Biochemist: The target is a bacterial DUF1971 domain-containing protein: MNYQNEALPQGAVKAGSTPSMTEETVVPGILKKHLAPKGKFGYLVVEEGALQFVWEDDADNVLDADPEHPILIFPERYHHVSITGKVRFRVEFYDVGGIDIADSLSNEGERPGEDFL

The starting design is a 72-residue minibinder: DEEDKRKLKIRKKMMREMIQDMKETAEENMTDEKAREKKLYVVDKFENKLDKLTSSDKVEDLFDKFFDYFFM

Modelled complex:
Amino acid sequence: MNYQNEALPQGAVKAGSTPSMTEETVVPGILKKHLAPKGKFGYLVVEEGALQFVWEDDADNVLDADPEHPILIFPERYHHVSITGKVRFRVEFYDVGGIDIADSLSNEGERPGEDFL
Amino acid sequence: DEEDKRKLKIRKKMMREMIQDMKETAEENMTDEKAREKKLYVVDKFENKLDKLTSSDKVEDLFDKFFDYFFM
């Protein structure tokens, strides 16, 4: 098994969470390649079963996740999640250093999804 | 059809749960009033769009954009 060994940074503040999702209920877009914005960490928590996590810049080093081994998702690093069997999981989101979604929205350039507003 | 109605119900419930969680965490954790108000305003716009949708495919698309907008 190839587990990540990272912890949430000190000062991280929860900004939100997905509900629990399974291989049957996950929204397909969540499985796509993602890039967390500056100052925001994802925290993938497996509640039951297992899944795999891949950094796009280190694709030969596939990471495993299970209820004892969550995945810390670093900002500004492309990644994706691979579901290979039964699993229940959620993704929690954390802001660091007081940075929040408003700061991300005020940066130059368009955020993905803004066209739905 | 029954499958689409089931998917629609599940997807709307999932997105509403996430929206509610985001509202609660914003109220609880954001000390910058201007930033908090902006986040809640955008969340509210997504919720209003969600309430009007009647197709599971469209809800999935909206949820995907909601996720990308706030979290990626």
């Amino acid at each position: 098994m190839n587990y990540q060994n990272e912890a949430l940074p000190q000062g991280a503040v929860k900004a939100g969470s997905t509900p629990s999702m399974t291989e049957e209920t996950v929204v397909p877009g969540i499985l796509k390649k993602h890039l967390a914005p500056k100052g925001k960490f994802g925290y993938l928590v497996v509640e039951e079963g297992a899944l795999q996590f891949v950094w796009e810049d280190d694709a030969d080093n596939v990471l495993d996740a299970d209820p004892e081994h969550p995945i810390l998702i670093f900002p500004e690093r492309y990644h994706h999640v691979s579901i290979t069997g039964k699993v229940r999981f959620r993704v929690e989101f954390y802001d660091v250093g007081g940075i929040d979604i408003a700061d991300s929205l005020s940066n130059e350039g368009e955020r993905p999804g803004e066209d739905f507003l | 059809d029954e499958e689409d109605k089931r998917k629609l119900k599940i997807r709307k419930k999932m997105m509403r749960e996430m929206i509610q969680d985001m509202k609660e965490t914003a109220e609880e954790n954001m000390t910058d009033e201007k930033a908090r108000e902006k986040k809640l305003y955008v969340v509210d716009k997504f919720e209003n769009k969600l309430d009007k949708l009647t197709s599971s495919d469209k809800v999935e698309d909206l949820f995907d954009k909601f996720f990308d907008y706030f979290f990626m």

Where do they meet?

Structural biologist: The binder's three helices cover the target's V13–P19 stretch, a patch around V27, I30 and F93, and the tail ending in F116 and L117. All structures and effects here come from a model, so they are plausible but untested predictions.

Biochemist: We begin with T31K, in a binder loop.

Structural biologist: Predicted binding is essentially unchanged, so T31 stays. Neither side chain makes steady contact with the target.

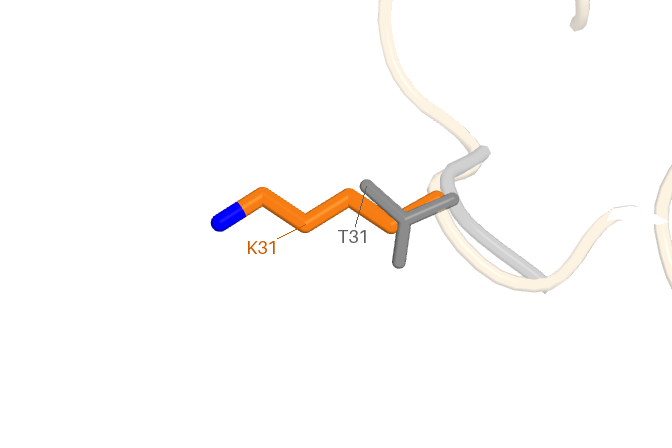
T31K with no target residue near enough to draw; close-ups show old side chains gray, new ones orange and target residues blue. Dashes in these pictures mark polar contacts in a single prediction; the text goes by what most predictions agree on, which may be fewer bonds.

Biochemist: What about K45M, F63Q, F67Y and F70W together?

Structural biologist: They are predicted to weaken binding. M45 and Q63 keep their predecessors' partners, but Y67 trades target H34 for T18 and V27. The binder shifts, and its N29 and F46 lose packing. No single mutation can be blamed.

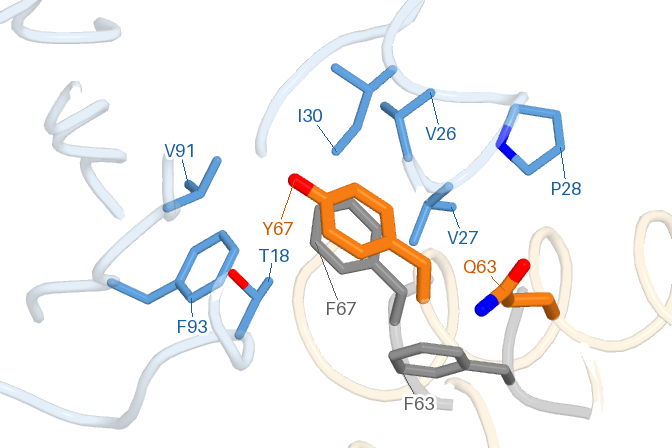
F67Y and F63Q near target V27, I30 and F93.

Biochemist: And A35E with F63Y?

Structural biologist: This pair is also predicted to weaken binding. E35 reaches target A102 and Y63 still rests against V27, but binder R11 loses its hydrogen bonds to the backbone of target T25 and V26.

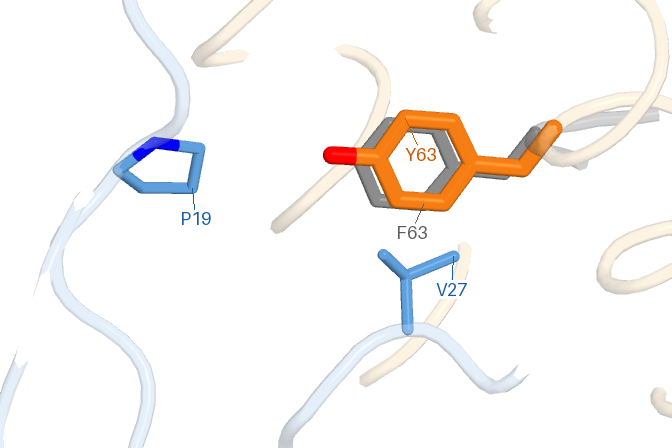
F63Y beside target P19 and V27.

Biochemist: What does D21L do in helix 1?

Structural biologist: The model predicts weaker binding. Aspartate forms a salt bridge with target K14 and a hydrogen bond to the S17 backbone. Leucine can make neither and only grazes the surface, suggesting this spot needs a polar group.

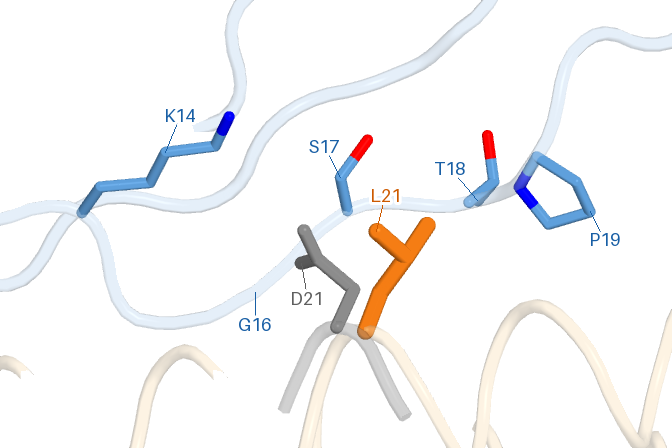
D21L near target K14, S17 and P19.

Biochemist: Next come E17L, N29Q, F67L and F71V.

Structural biologist: Together they are predicted to weaken binding. L17 leaves target P19, and Q29 loses asparagine's grip on V13 and the K14 backbone. L67 gives up target H34 and F93 while gaining V27; V71 retains F93.

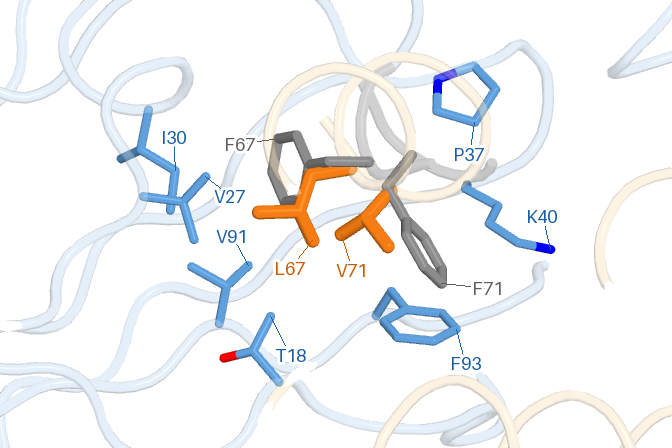
F71V and F67L near target V27, I30 and F93.

Biochemist: How does M18F fare?

Structural biologist: It is predicted to strengthen binding, giving the best design so far. Methionine packs against target T18, whereas phenylalanine spans S17, T18 and P19. A broad, rigid ring probably covers this stretch better, and binder T25 also settles against target G16.

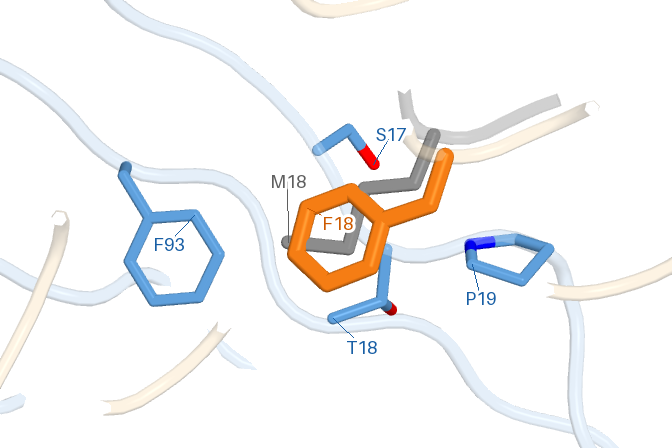
M18F beside target S17, T18 and P19.

Biochemist: With F18 in place, what about K39M and K49R?

Structural biologist: Predicted binding weakens sharply, and the model cannot place the binder reliably. The lysines hydrogen-bond to the backbone at target A15 and F116, respectively. Methionine cannot replace the A15 bond, though arginine may share the blame.

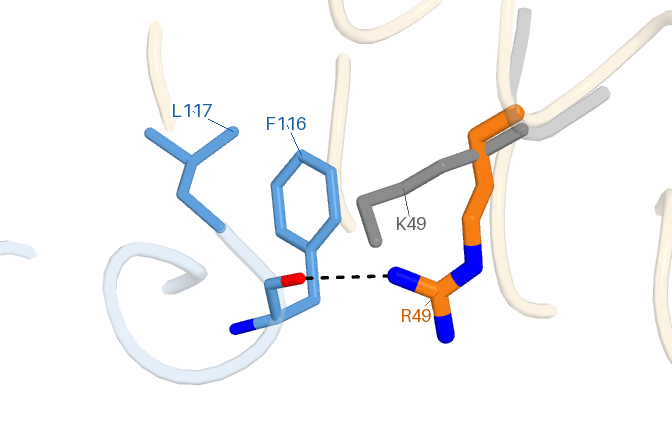
K49R with target F116 and L117.

Biochemist: What if T31K accompanies V42I?

Structural biologist: The prediction hardly moves, and neither is kept. K31 stays off the target, while isoleucine leans on target L117 just as valine does.

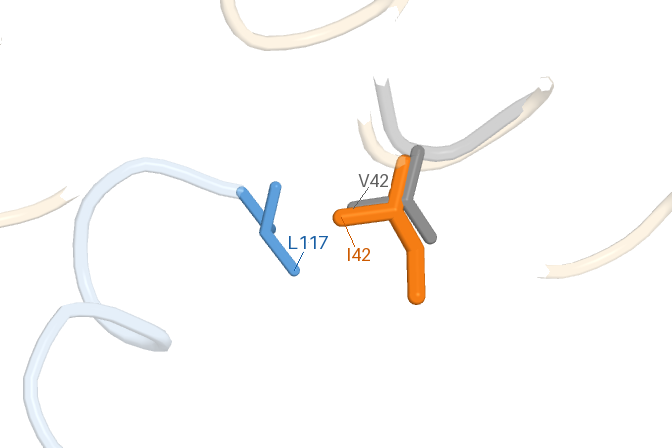
V42I beside target L117.

Biochemist: Now take D21N, T31K, D64E and Y69T.

Structural biologist: This set is predicted to strengthen binding, and all four carry forward. N21 gives up the salt bridge to target K14 but keeps the S17 hydrogen bond, so polarity may matter more than charge. E64 stays against target G29 and adds a salt bridge to K32. K31 touches nothing, and T69 sheds tyrosine's extensive contacts with the target's tail. With so much lost, the contacts don't fully explain the gain.

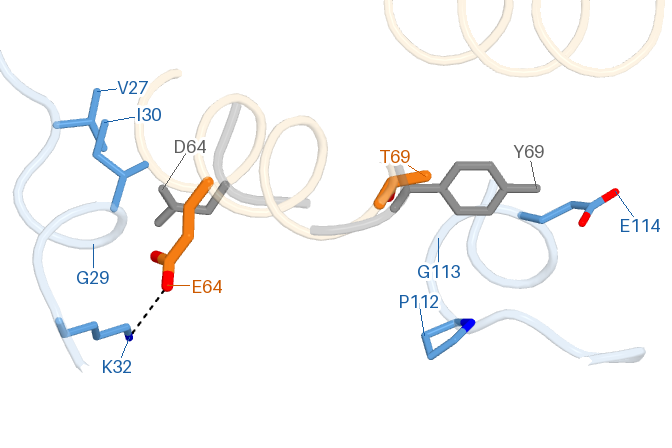
Y69T and D64E near target G29, K32 and P112.

Biochemist: From there, what do R11F and F67L do?

Structural biologist: They are predicted to weaken binding. F11 packs against target V27 but cannot make arginine's hydrogen bond to the T25 backbone. F67 touches target T18, I30, H34, V91 and F93, of which leucine keeps only I30.

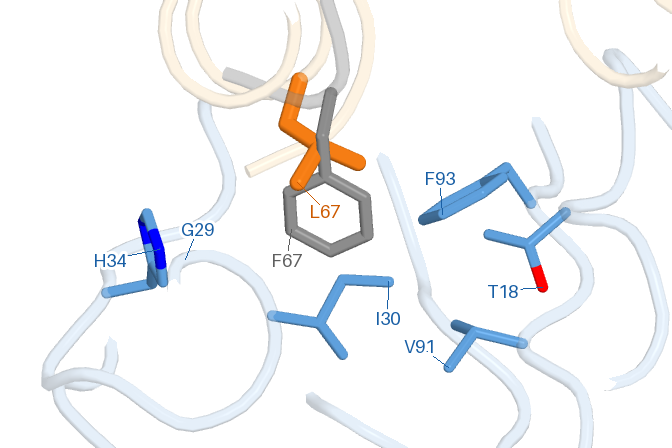
F67L among target I30, H34, V91 and F93.

Biochemist: And N29W alone?

Structural biologist: It is predicted to weaken binding greatly, leaving no dependable binding arrangement. Asparagine's small amide hydrogen-bonds to the target's K14 backbone while fitting against V13. Tryptophan probably cannot reproduce that geometry.

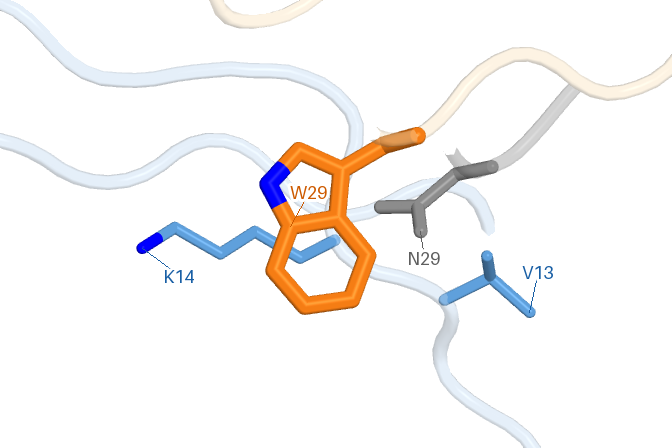
N29W with target V13 and K14.

Biochemist: Consider E17I, N21L, E60V and K65Y.

Structural biologist: Here the model predicts much weaker binding. I17 packs on target P19 and Y65 swaps F116 for G113 and L117, but V60 loosens from V27 and the binder shifts. L21 again forfeits the hydrogen bond to target S17, a likely contributor.

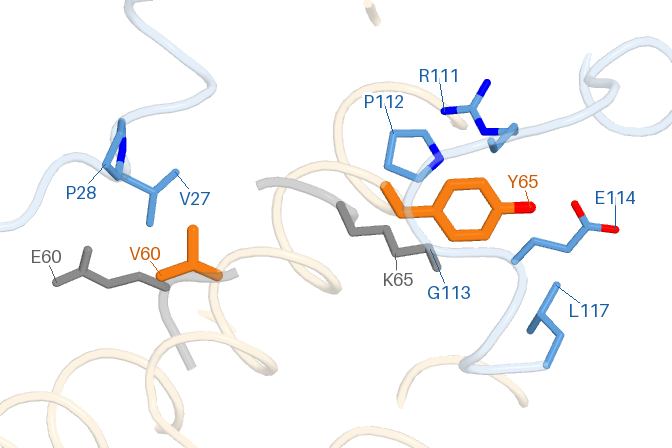
K65Y and E60V near target V27, P28, G113 and L117.

Biochemist: What happens with F67L and D68K?

Structural biologist: They are predicted to strengthen binding, and both join the best design so far. L67 retains only target F93, while K68 trades aspartate's hydrogen bond with H34 for packing on P112. The binder repositions, bringing its M14, F46 and E60 against target P19, G113 and P28. Earlier combinations containing F67L fared worse, so its effect may depend on its partners.

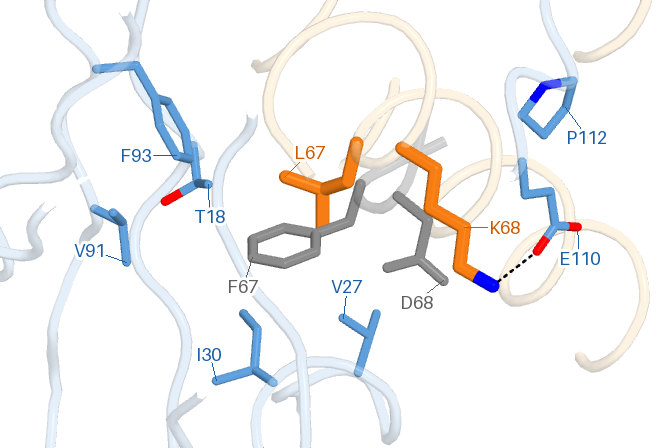
F67L and D68K near target I30, F93 and P112.

Biochemist: On that design, how about N29Y, K49Y, E64A and F70W?

Structural biologist: Predicted binding is far weaker, with no convincing placement. The original residues hydrogen-bond to the backbone at target K14 and G29 and pack against F116 and I101. N29Y is a suspect, given tryptophan's effect there, but it isn't isolated.

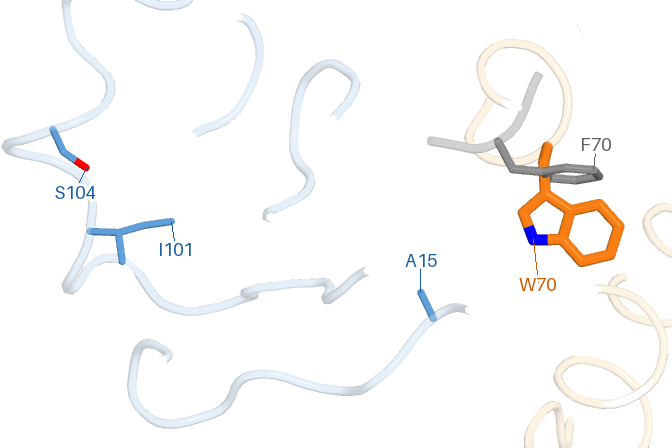
F70W with target A15, I101 and S104.

Biochemist: And K45E with K49L?

Structural biologist: Binding is predicted to stay about level, so both lysines remain. Each packs against target F116. E45 merely brushes P112, but L49 finds P112, G113 and L117, and binder K65 gains a salt bridge to target D115. Gains and losses seem to cancel.

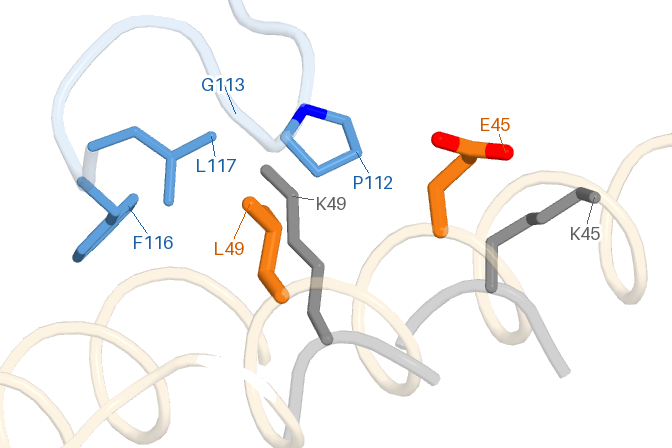
K49L and K45E near target P112, G113, F116 and L117.

Biochemist: What does N29M do?

Structural biologist: It is predicted to weaken binding severely. The binder docks differently, with methionine against target G29 instead of V13 and K14. Methionine cannot donate the backbone hydrogen bond, which supports asparagine's role as an anchor.

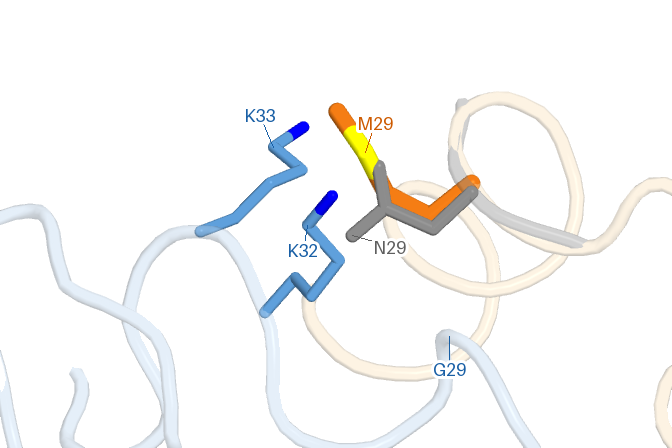
N29M near target G29, K32 and K33, with the old binder laid onto the new pose.

Biochemist: And K49E by itself?

Structural biologist: A large weakening of binding is predicted. Glutamate still packs against target F116, so contacts alone don't explain it. Since leucine is tolerated alongside K45E, the trouble may be a negative charge at this particular spot, near the target's acidic E114 and D115.

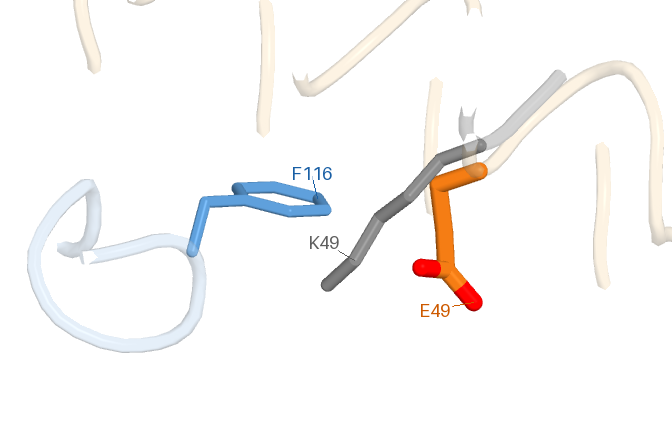
K49E beside target F116.

Biochemist: What about F63Y with E64R?

Structural biologist: The pair is predicted to weaken binding considerably. Y63 keeps target V27 but loses P19, and R64 abandons glutamate's hydrogen bond to the G29 backbone. A hydroxyl may suit this nonpolar patch poorly, though F63Y never appears alone.

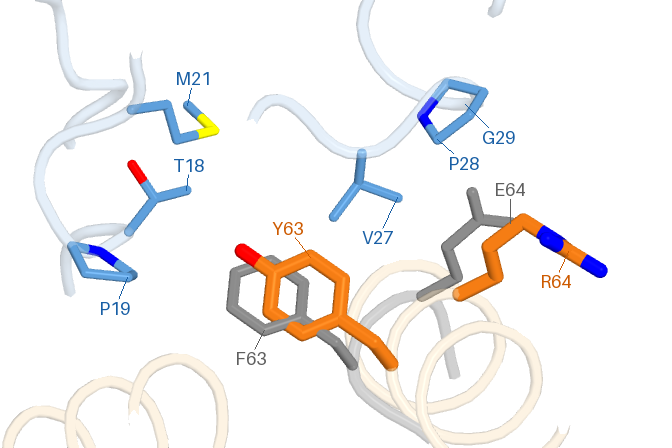
F63Y and E64R near target P19, V27 and G29.

Biochemist: Which design comes out best overall?

Structural biologist: The one from round 13, carrying M18F, D21N, T31K, D64E, F67L, D68K and Y69T. It is predicted to bind far more strongly than the start, with a confidently modelled interface.

Its sequence is: DEEDKRKLKIRKKMMREFIQNMKETAEENMKDEKAREKKLYVVDKFENKLDKLTSSDKVEDLFEKFLKTFFM

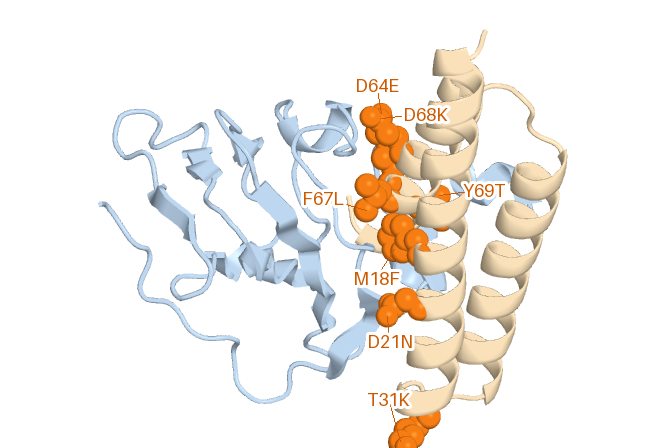
The final complex, with the target pale blue, the binder pale orange and side chains that differ from the start as orange spheres.

Biochemist: So what does this target want from a binder?

Structural biologist: The predictions favor polar side chains that reach its exposed backbone: binder N29 to target K14, N21 to S17, K39 to A15 and E64 to G29. Single mutations support positions 29 and 21 most directly.

Around these, they favor nonpolar packing, especially an aromatic ring at binder position 18 over target S17–P19. Binder F63 covers target P19 and V27, L67 and F71 meet F93, and V42, F46 and K49 hold the tail at F116 and L117. Binder position 31 tolerates threonine or lysine, and 42 valine or isoleucine.

The predictions argue against replacing binder N29 with large or hydrophobic residues, against leucine at 21 and against glutamate at 49. More tentatively, since these mutations only come in combination, they discourage removing K39 or putting a polar group at 63.